The binder covered a surface built from helices and loops of the target, a bacterial protein containing the DNA-binding domain of a methylated-DNA-[protein]-cysteine S-methyltransferase. On that surface, a patch of nonpolar side chains lay among lysines, arginines and small polar residues. All structures and binding effects described here were computed, and none was measured.

The target's sequence was: MALRNKNNRINKTNPQKEDFYQKVFKIVAEIPHGKVTTYGEIAQAIGLKSSARMVGWALNSTIGDDSLPCHRVINRTGELTGKRHFKTPTLMRELLENEGIEFIGEAVNLKKHLWKPSLD

The starting design, a helical minibinder of 67 residues, was: QESLPELLRRMLRSDEFFDEVDDYAKRQGISVSEALKRMKKVVKKGDFKKEDREELLEILDYLLKNQ

Predicted starting complex, target first:
């Protein structure tokens, strides 16, 4: 989970980035098996009403690590916009389908599978 | 020679936003807090698309609150 491969400068000179990324990672680790959430829902839980973009930045930095269920984070319409960051173009969908997640075309059935993070 | 508004528009589309703030502060010889305040002032007064302005202000306000 640490950003060592991006050189120690990130963790050493940018504590705000580290703090924000850790908040995102904590929420992603809590997404239950068989559920998904959105970049926007994570952003809201951290106190960013509309800026899902920063959440995307945090997740894109760690998708290859496999320590977090990043495949469970999707856009607001249920589309797998993060799939290009996984090892193959189909891996993200395969991981979700193995958890029993249903698709309507290319989008997750959000009515059935959407999970919203708790704010504490 | 990139203006601060041009930098801010580019930063919004970059996954290196945090690093760009730090780099700007270093180039100007100011604190990160002061850099964020300058950026916020520019976003408020500059010619930005409405959605870009709103998102930039939210990000900058978040960063200022977490100084």
């Amino acid at each position: 989970m640490a950003l060592r491969n991006k050189n120690n400068r990130i963790n050493k000179t940018n504590p705000q980035k580290e703090d924000f990324y850790q908040k995102v990672f904590k929420i992603v680790a809590e997404i239950p098996h068989g559920k998904v959430t959105t970049y926007g829902e994570i952003a809201q839980a951290i106190g960013l009403k509309s800026s899902a973009r920063m959440v995307g930045w945090a997740l894109n930095s760690t998708i290859g690590d496999d320590s977090l269920p990043c495949h469970r984070v999707i856009n607001r319409t249920g589309e797998l916009t993060g799939k290009r960051h996984f090892k193959t173009p189909t891996l993200m969908r395969e991981l979700l389908e193995n958890e029993g997640i249903e698709f309507i075309g290319e989008a997750v059935n959000l009515k059935k599978h959407l999970w919203k993070p708790s704010l504490d | 020679q990139e203006s601060l508004p041009e930098l801010l528009r580019r930063m919004l589309r970059s996954d290196e936003f945090f690093d760009e703030v730090d780099d700007y502060a270093k180039r100007q010889g100011i604190s990160v807090s002061e850099a964020l305040k300058r950026m916020k002032k520019v976003v408020k007064k500059g010619d930005f698309k409405k959605e870009d302005r709103e998102e930039l202000l939210e990000i900058l306000d978040y960063l200022l609150k977490n100084q």

In the starting model, the binder met the target mainly through helices 2 and 4, with further contacts from helix 1 and the loop after it. Each variant was made from the best design so far, called the current lead, and compared with it.

## Variant 1: Phe17 to lysine

With lysine in place of the binder's Phe17, predicted binding went down. Phe17, in helix 2, had rested against the target's Trp57, whereas the lysine variant could not be placed on the target with confidence. A flexible, charged side chain was probably a poor substitute for one aromatic ring meeting another. The starting design remained the current lead.

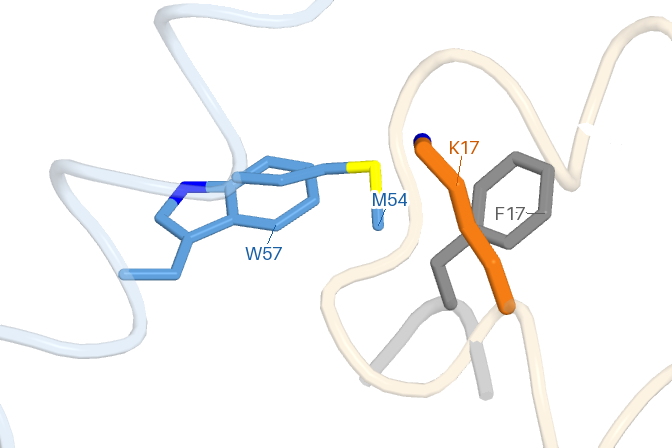
Lysine in place of Phe17 is shown near the target's Met54 and Trp57, with the old side chain gray, the new one orange and target residues blue. Only one of the repeated predictions is pictured each time, with dashes for its possible hydrogen bonds; some don't hold up in repeat predictions, and the text doesn't count them.

## Variant 2: Ile59 to leucine

For the variant with leucine in place of Ile59, predicted affinity fell relative to the current lead. This isoleucine in helix 4 had packed against the target's Met54, and no reliable pose emerged after the edit. The two side chains are equal in size but branch at different carbons, so shape may have mattered. Ile59 stayed.

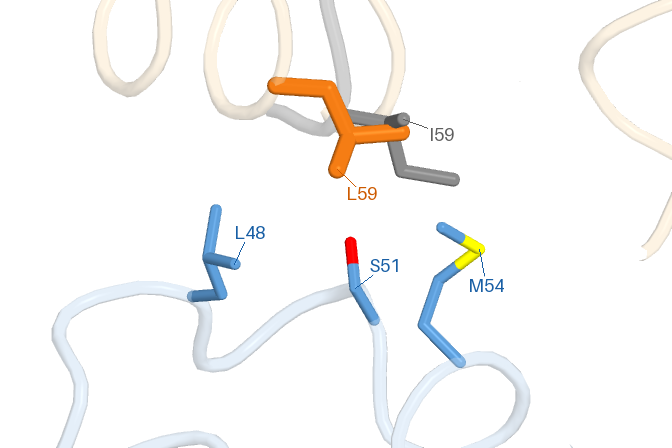
Leucine in place of Ile59 is shown with the target's Leu48, Ser51 and Met54.

## Variant 3: Glu55 to lysine

Against the current lead, lysine in place of Glu55 gave far weaker predicted binding. From helix 4, the glutamate had formed a hydrogen bond to the target's Ser51 and a salt bridge with its Arg53. The variant's position was uncertain, but the likely trouble was charge reversal, which would turn attraction to the arginine into repulsion. The edit was dropped.

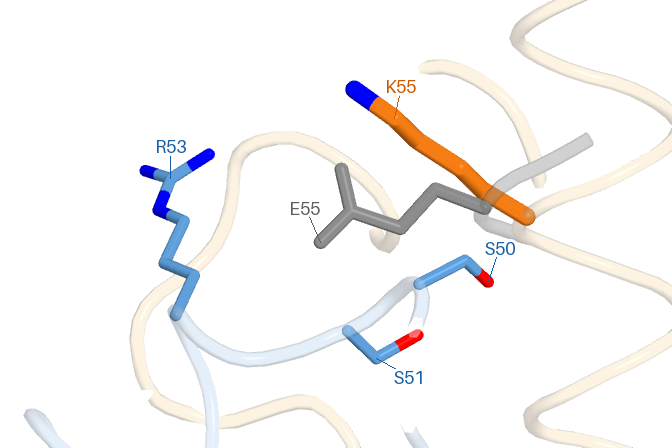
Lysine in place of Glu55 is shown with the target's Ser50, Ser51 and Arg53.

## Variant 4: Leu63 to glutamate

Glutamate in place of Leu63 was a large setback for predicted binding. Leu63, in helix 4, had made a hydrogen bond through its backbone to the target's Gln16, and the variant had no dependable pose. Glutamate has the same backbone atoms, so that contact did not explain the result. The leucine may have supported the binder's own fold, and it was retained.

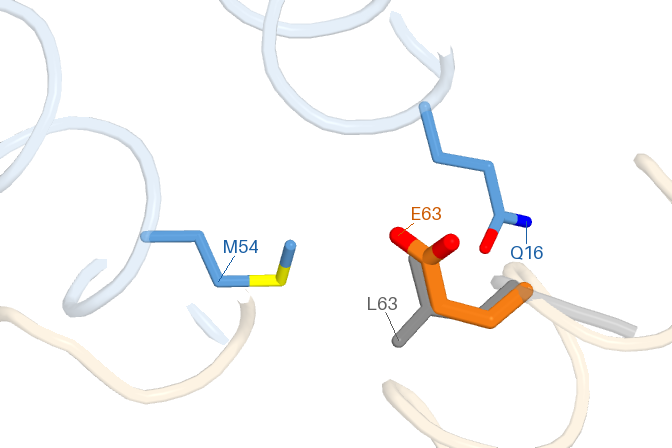
Glutamate in place of Leu63 is shown near the target's Gln16 and Met54, with the variant laid onto the earlier design's pose.

## Variant 5: Phe18 to leucine

Leucine in place of Phe18 was predicted to destabilize binding. Phe18, in helix 2, had nestled among the target's Gln16, Lys17, Phe20 and Met54, while its backbone formed a hydrogen bond to the target's Asn14. With leucine, the model settled on no clear arrangement. The smaller, nonplanar side chain presumably fitted this site less well, and the edit was discarded.

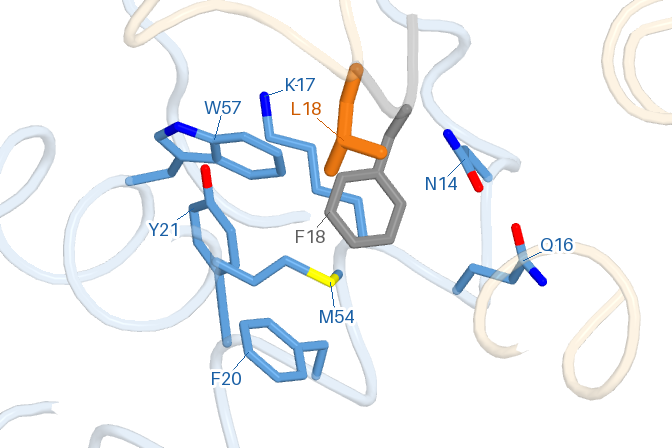
Leucine in place of Phe18 is shown among target residues including Asn14, Gln16, Lys17, Phe20 and Met54.

## Variant 6: Asp22 to glutamine

The calculations indicated that glutamine in place of Asp22 favored complex formation. The aspartate, in helix 2, had only grazed the target's Thr13 and Asn14. Glutamine formed a hydrogen bond to the backbone of that threonine and lay against the asparagine. Elsewhere, the binder's Asn66 gained a hydrogen bond to the target's Lys23.

Glutamine is one carbon longer than aspartate, and its amide can donate hydrogen bonds, which plausibly let it reach and engage this target loop. The variant became the current lead.

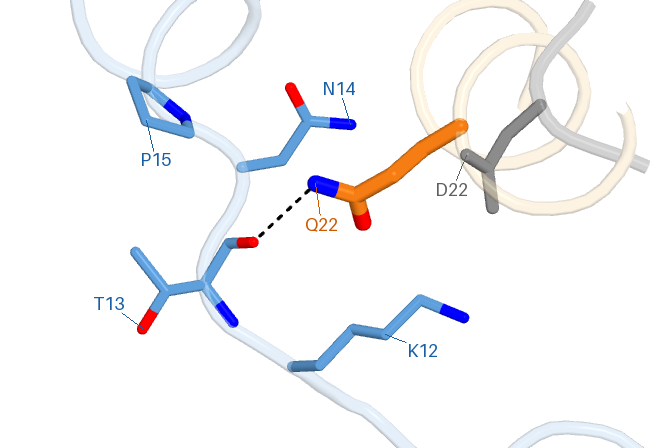
Glutamine in place of Asp22 is shown with the target's Lys12, Thr13, Asn14 and Pro15.

## Variant 7: Asp15 to glycine

With glycine in place of Asp15, modelled binding went down. Asp15, in the loop before helix 2, had leaned on the target's Trp57, which glycine scarcely reached. The binder's Phe17 traded that tryptophan for the target's Met54, its Leu12 stopped packing against the target's Arg53, and its Asp23 lost a salt bridge with the target's Lys12.

A new salt bridge from binder Glu16 to target Lys17 and a hydrogen bond from binder Gln67 to target Gln16 apparently did not compensate. Glycine lacks a side chain and frees the backbone, so it may have loosened the loop. Asp15 stayed.

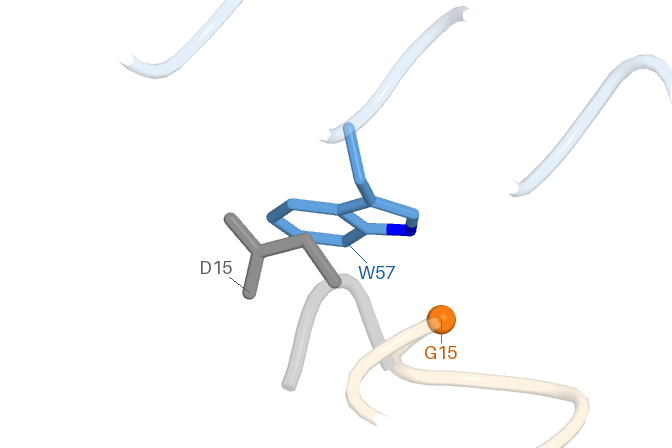
Glycine in place of Asp15 is shown beside the target's Trp57, with the old binder laid onto the new pose.

## Variant 8: Tyr62 to leucine

For the variant with leucine in place of Tyr62, predicted affinity fell sharply. From helix 4, the tyrosine had packed against the target's Phe20, Ile46 and Leu48 and formed a hydrogen bond to its Lys23. The variant yielded no trustworthy complex. Leucine offers neither a broad ring nor a hydroxyl group, and either loss could have contributed. The current lead was unchanged.

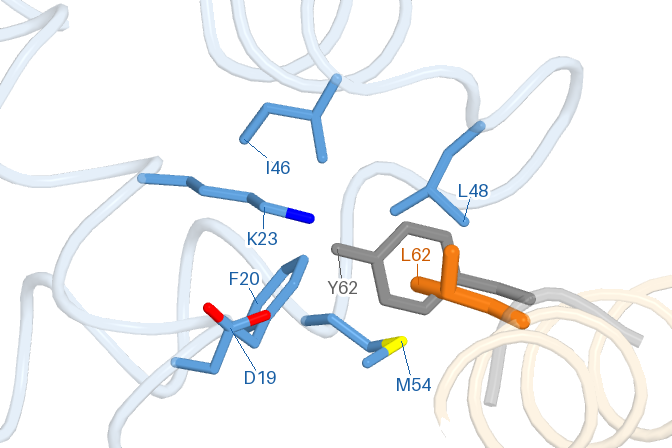
Leucine in place of Tyr62 is shown among target residues including Phe20, Lys23, Ile46 and Leu48.

## Variant 9: Glu58 to aspartate

Compared with the current lead, aspartate in place of Glu58 gave stronger predicted binding. Glu58, in helix 4, had lain against the target's Leu48 and Lys49 and formed hydrogen bonds to the target's backbone at Lys49, Ser50 and Ser51. Aspartate kept those contacts, gave up a hydrogen bond to the side chain of Ser50 and added packing against Ser51.

A loop's backbone NH groups can cradle a carboxylate, and the shorter side chain may have held its charge there more snugly. The edit was carried forward alongside Gln22.

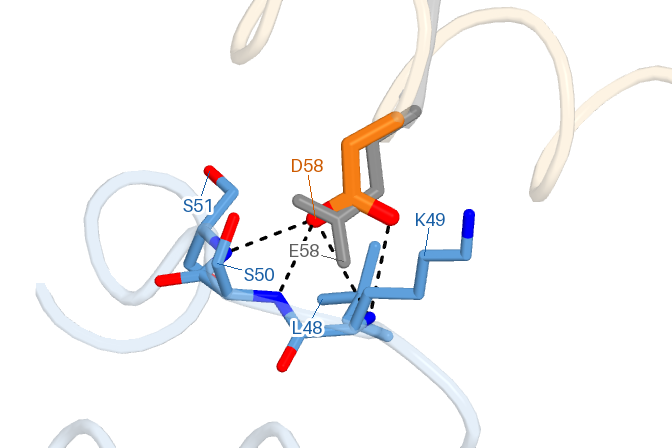
Aspartate in place of Glu58 is shown with the target's Leu48, Lys49, Ser50 and Ser51.

## Variant 10: Ile59 to leucine

Leucine in place of Ile59, now next to Asp58, was a setback for predicted binding. Leucine kept the isoleucine's contact with the target's Met54 and also touched its Ser51, while the binder's Asp58 lost its packing against that serine. Leucine's branching farther from the backbone may have crowded its neighbor, although the edit had also fared worse beside Glu58. Ile59 was retained.

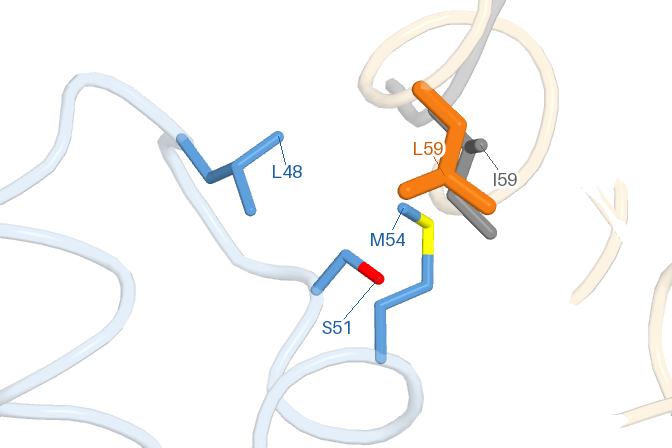
Leucine in place of Ile59 is shown beside the target's Leu48, Ser51 and Met54.

## Variant 11: Tyr62 to isoleucine

Isoleucine in place of Tyr62 was computed to be strongly destabilizing for binding. In the current lead, the tyrosine spanned the target's Phe20, Ile46, Leu48 and Met54. How the variant would sit was left unresolved. As with leucine, a nonpolar side chain alone seemed insufficient to cover this patch, and the edit was dropped.

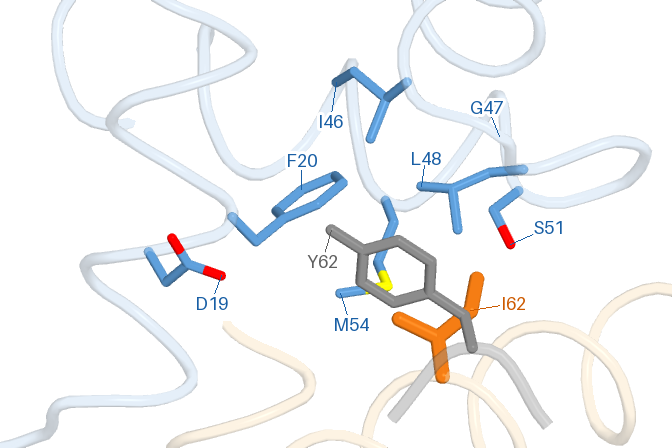
Isoleucine in place of Tyr62 is shown among target residues including Phe20, Ile46, Leu48 and Met54.

## Variant 12: Tyr62 to valine

The calculations indicated that valine in place of Tyr62 strongly disfavored complex formation. The tyrosine had covered the target's nonpolar patch, whereas the variant had no convincing placement. Valine is smaller still than leucine or isoleucine, and together these results suggested that the patch called for the reach and flat face of a ring. Tyr62 stayed.

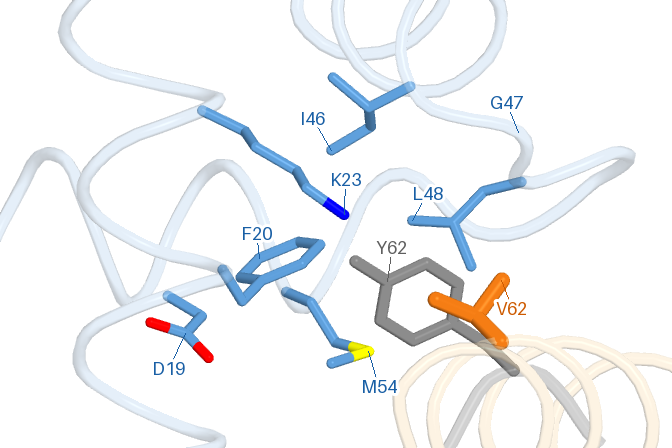
Valine in place of Tyr62 is shown among target residues including Phe20, Lys23, Ile46, Leu48 and Met54.

## Variant 13: Phe18 to tryptophan

With tryptophan in place of Phe18, predicted binding went down steeply. Tryptophan kept the phenylalanine's contacts and added packing against the target's Asn14 and Tyr21, but the binder's Asp19 lost its salt bridge with the target's Lys17. The bulkier ring may have strained the local fit, though the contacts alone did not account for so large a drop. Touching more of a target need not mean fitting it better. The edit was discarded.

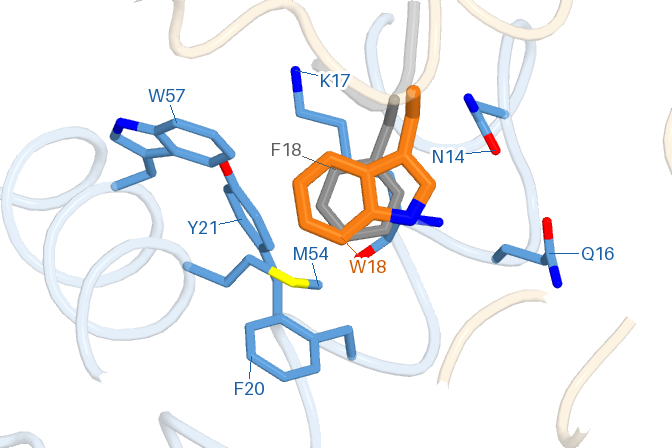
Tryptophan in place of Phe18 is shown among target residues including Asn14, Lys17, Phe20, Tyr21 and Met54.

## Variant 14: Glu55 to aspartate

For the variant with aspartate in place of Glu55, predicted affinity rose relative to the current lead. Aspartate kept the salt bridge with the target's Arg53, but gave up the glutamate's hydrogen bond to the target's Ser51 and its packing against both residues.

The contacts therefore did not explain the gain. Possibly the shorter side chain, with fewer rotatable bonds, sacrificed less freedom in forming the salt bridge. Asp55 joined Gln22 and Asp58 in the current lead.

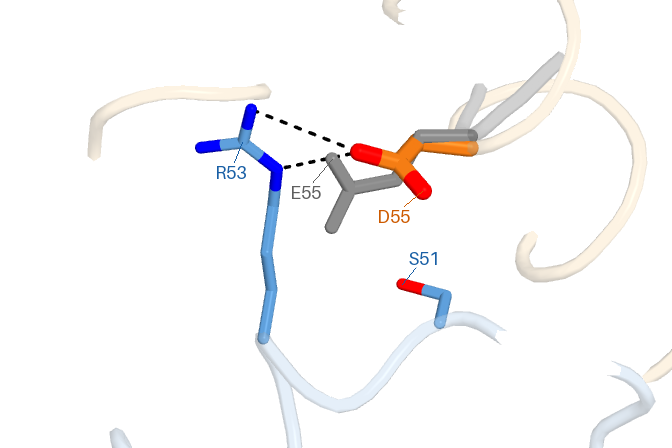
Aspartate in place of Glu55 is shown with the target's Ser51 and Arg53.

## Variant 15: Arg13 to histidine

Histidine in place of Arg13 was about equivalent to the current lead in predicted binding. The arginine, in helix 1, had made no consistent contact with the target, and histidine merely brushed the target's Arg53. Neither side chain appeared to contribute much to the interface. The edit was not carried forward.

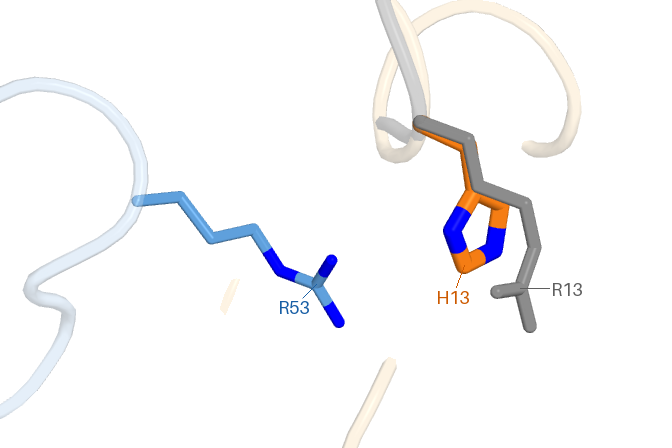
Histidine in place of Arg13 is shown near the target's Arg53.

## Variant 16: Phe18 to alanine

Alanine in place of Phe18 was a major setback for modelled binding. The ring had filled the space among the target's Gln16, Lys17, Phe20 and Met54, and without it the binder could not be positioned reliably. A methyl group probably left that space largely empty. Since leucine and tryptophan had also fared worse, the site seemed selective for both size and shape. Phe18 stayed.

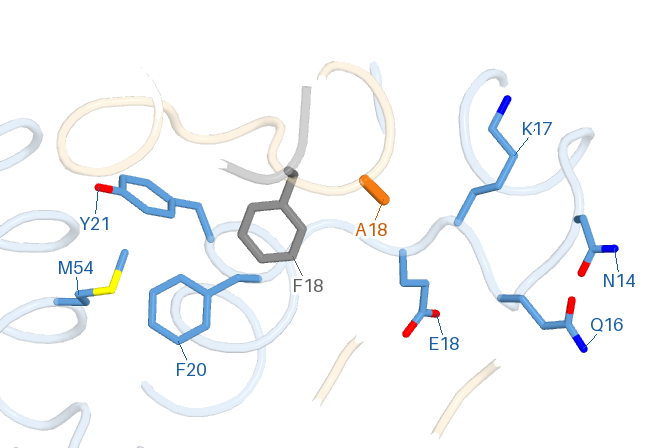
Alanine in place of Phe18 is shown among target residues including Gln16, Lys17, Phe20 and Met54.

## Variant 17: Asp15 to glycine

Glycine in place of Asp15, now in a binder carrying Asp55 and Asp58, was predicted to destabilize binding greatly. Contact with the target's Trp57 again dwindled to almost nothing. The binder's Glu16 switched its salt bridge from the target's Arg9 to its Lys17, binder Asp19 came away from that same arginine, and binder Leu12 lost its backbone hydrogen bond to the target's Arg53. In both backgrounds the effects spread beyond the edited position, suggesting that Asp15 helped orient its neighbors. The edit was dropped.

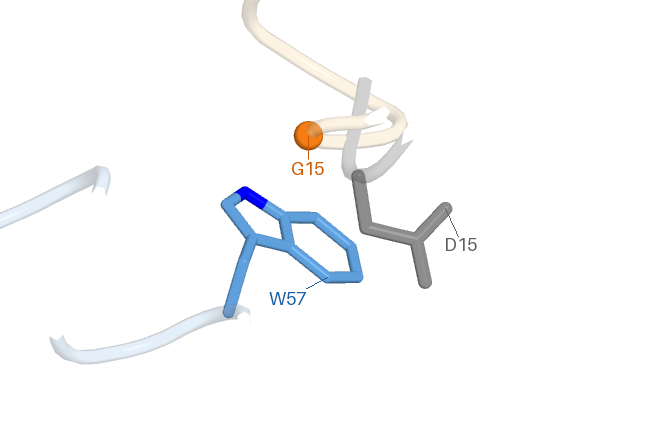
Glycine in place of Asp15 is shown with the target's Trp57.

## The final design

The best design overall was variant 14, with glutamine in place of Asp22 and aspartate in place of both Glu55 and Glu58. Its predicted binding was far better than that of the starting design, and its interface was modelled with confidence.

Its sequence was: QESLPELLRRMLRSDEFFDEVQDYAKRQGISVSEALKRMKKVVKKGDFKKEDREDLLDILDYLLKNQ

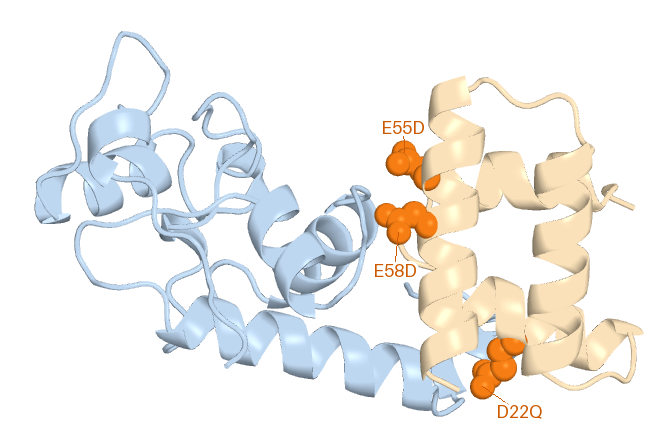
The whole final complex is shown with the target pale blue, the binder pale orange and the side chains that differ from the start as orange spheres.

## What this target wanted from a binder

The predictions favored a closely fitted nonpolar center. On the binder, that meant phenylalanine at position 18 against the target's Phe20 and Met54, tyrosine at 62 across the patch around the target's Ile46 and Leu48, isoleucine at 59 on the target's Met54, and phenylalanine at 17 on its Trp57.

Around that center, they favored short acidic side chains on helix 4, with Asp55 pairing with the target's Arg53 and Asp58 meeting the target's backbone from Lys49 to Ser51. At position 22 they preferred the longer, neutral glutamine, which reached the backbone of the target's Thr13. The binder's Glu16, Asp19, Glu20 and Asp23 also formed salt bridges with the basic stretch holding the target's Arg9, Lys12 and Lys17, though no variant tested them directly.

The changes to avoid, by these predictions, were smaller aliphatic residues at 18 or 62, tryptophan at 18, leucine at 59, lysine at 17 or 55, glutamate at 63, and glycine in the loop at 15.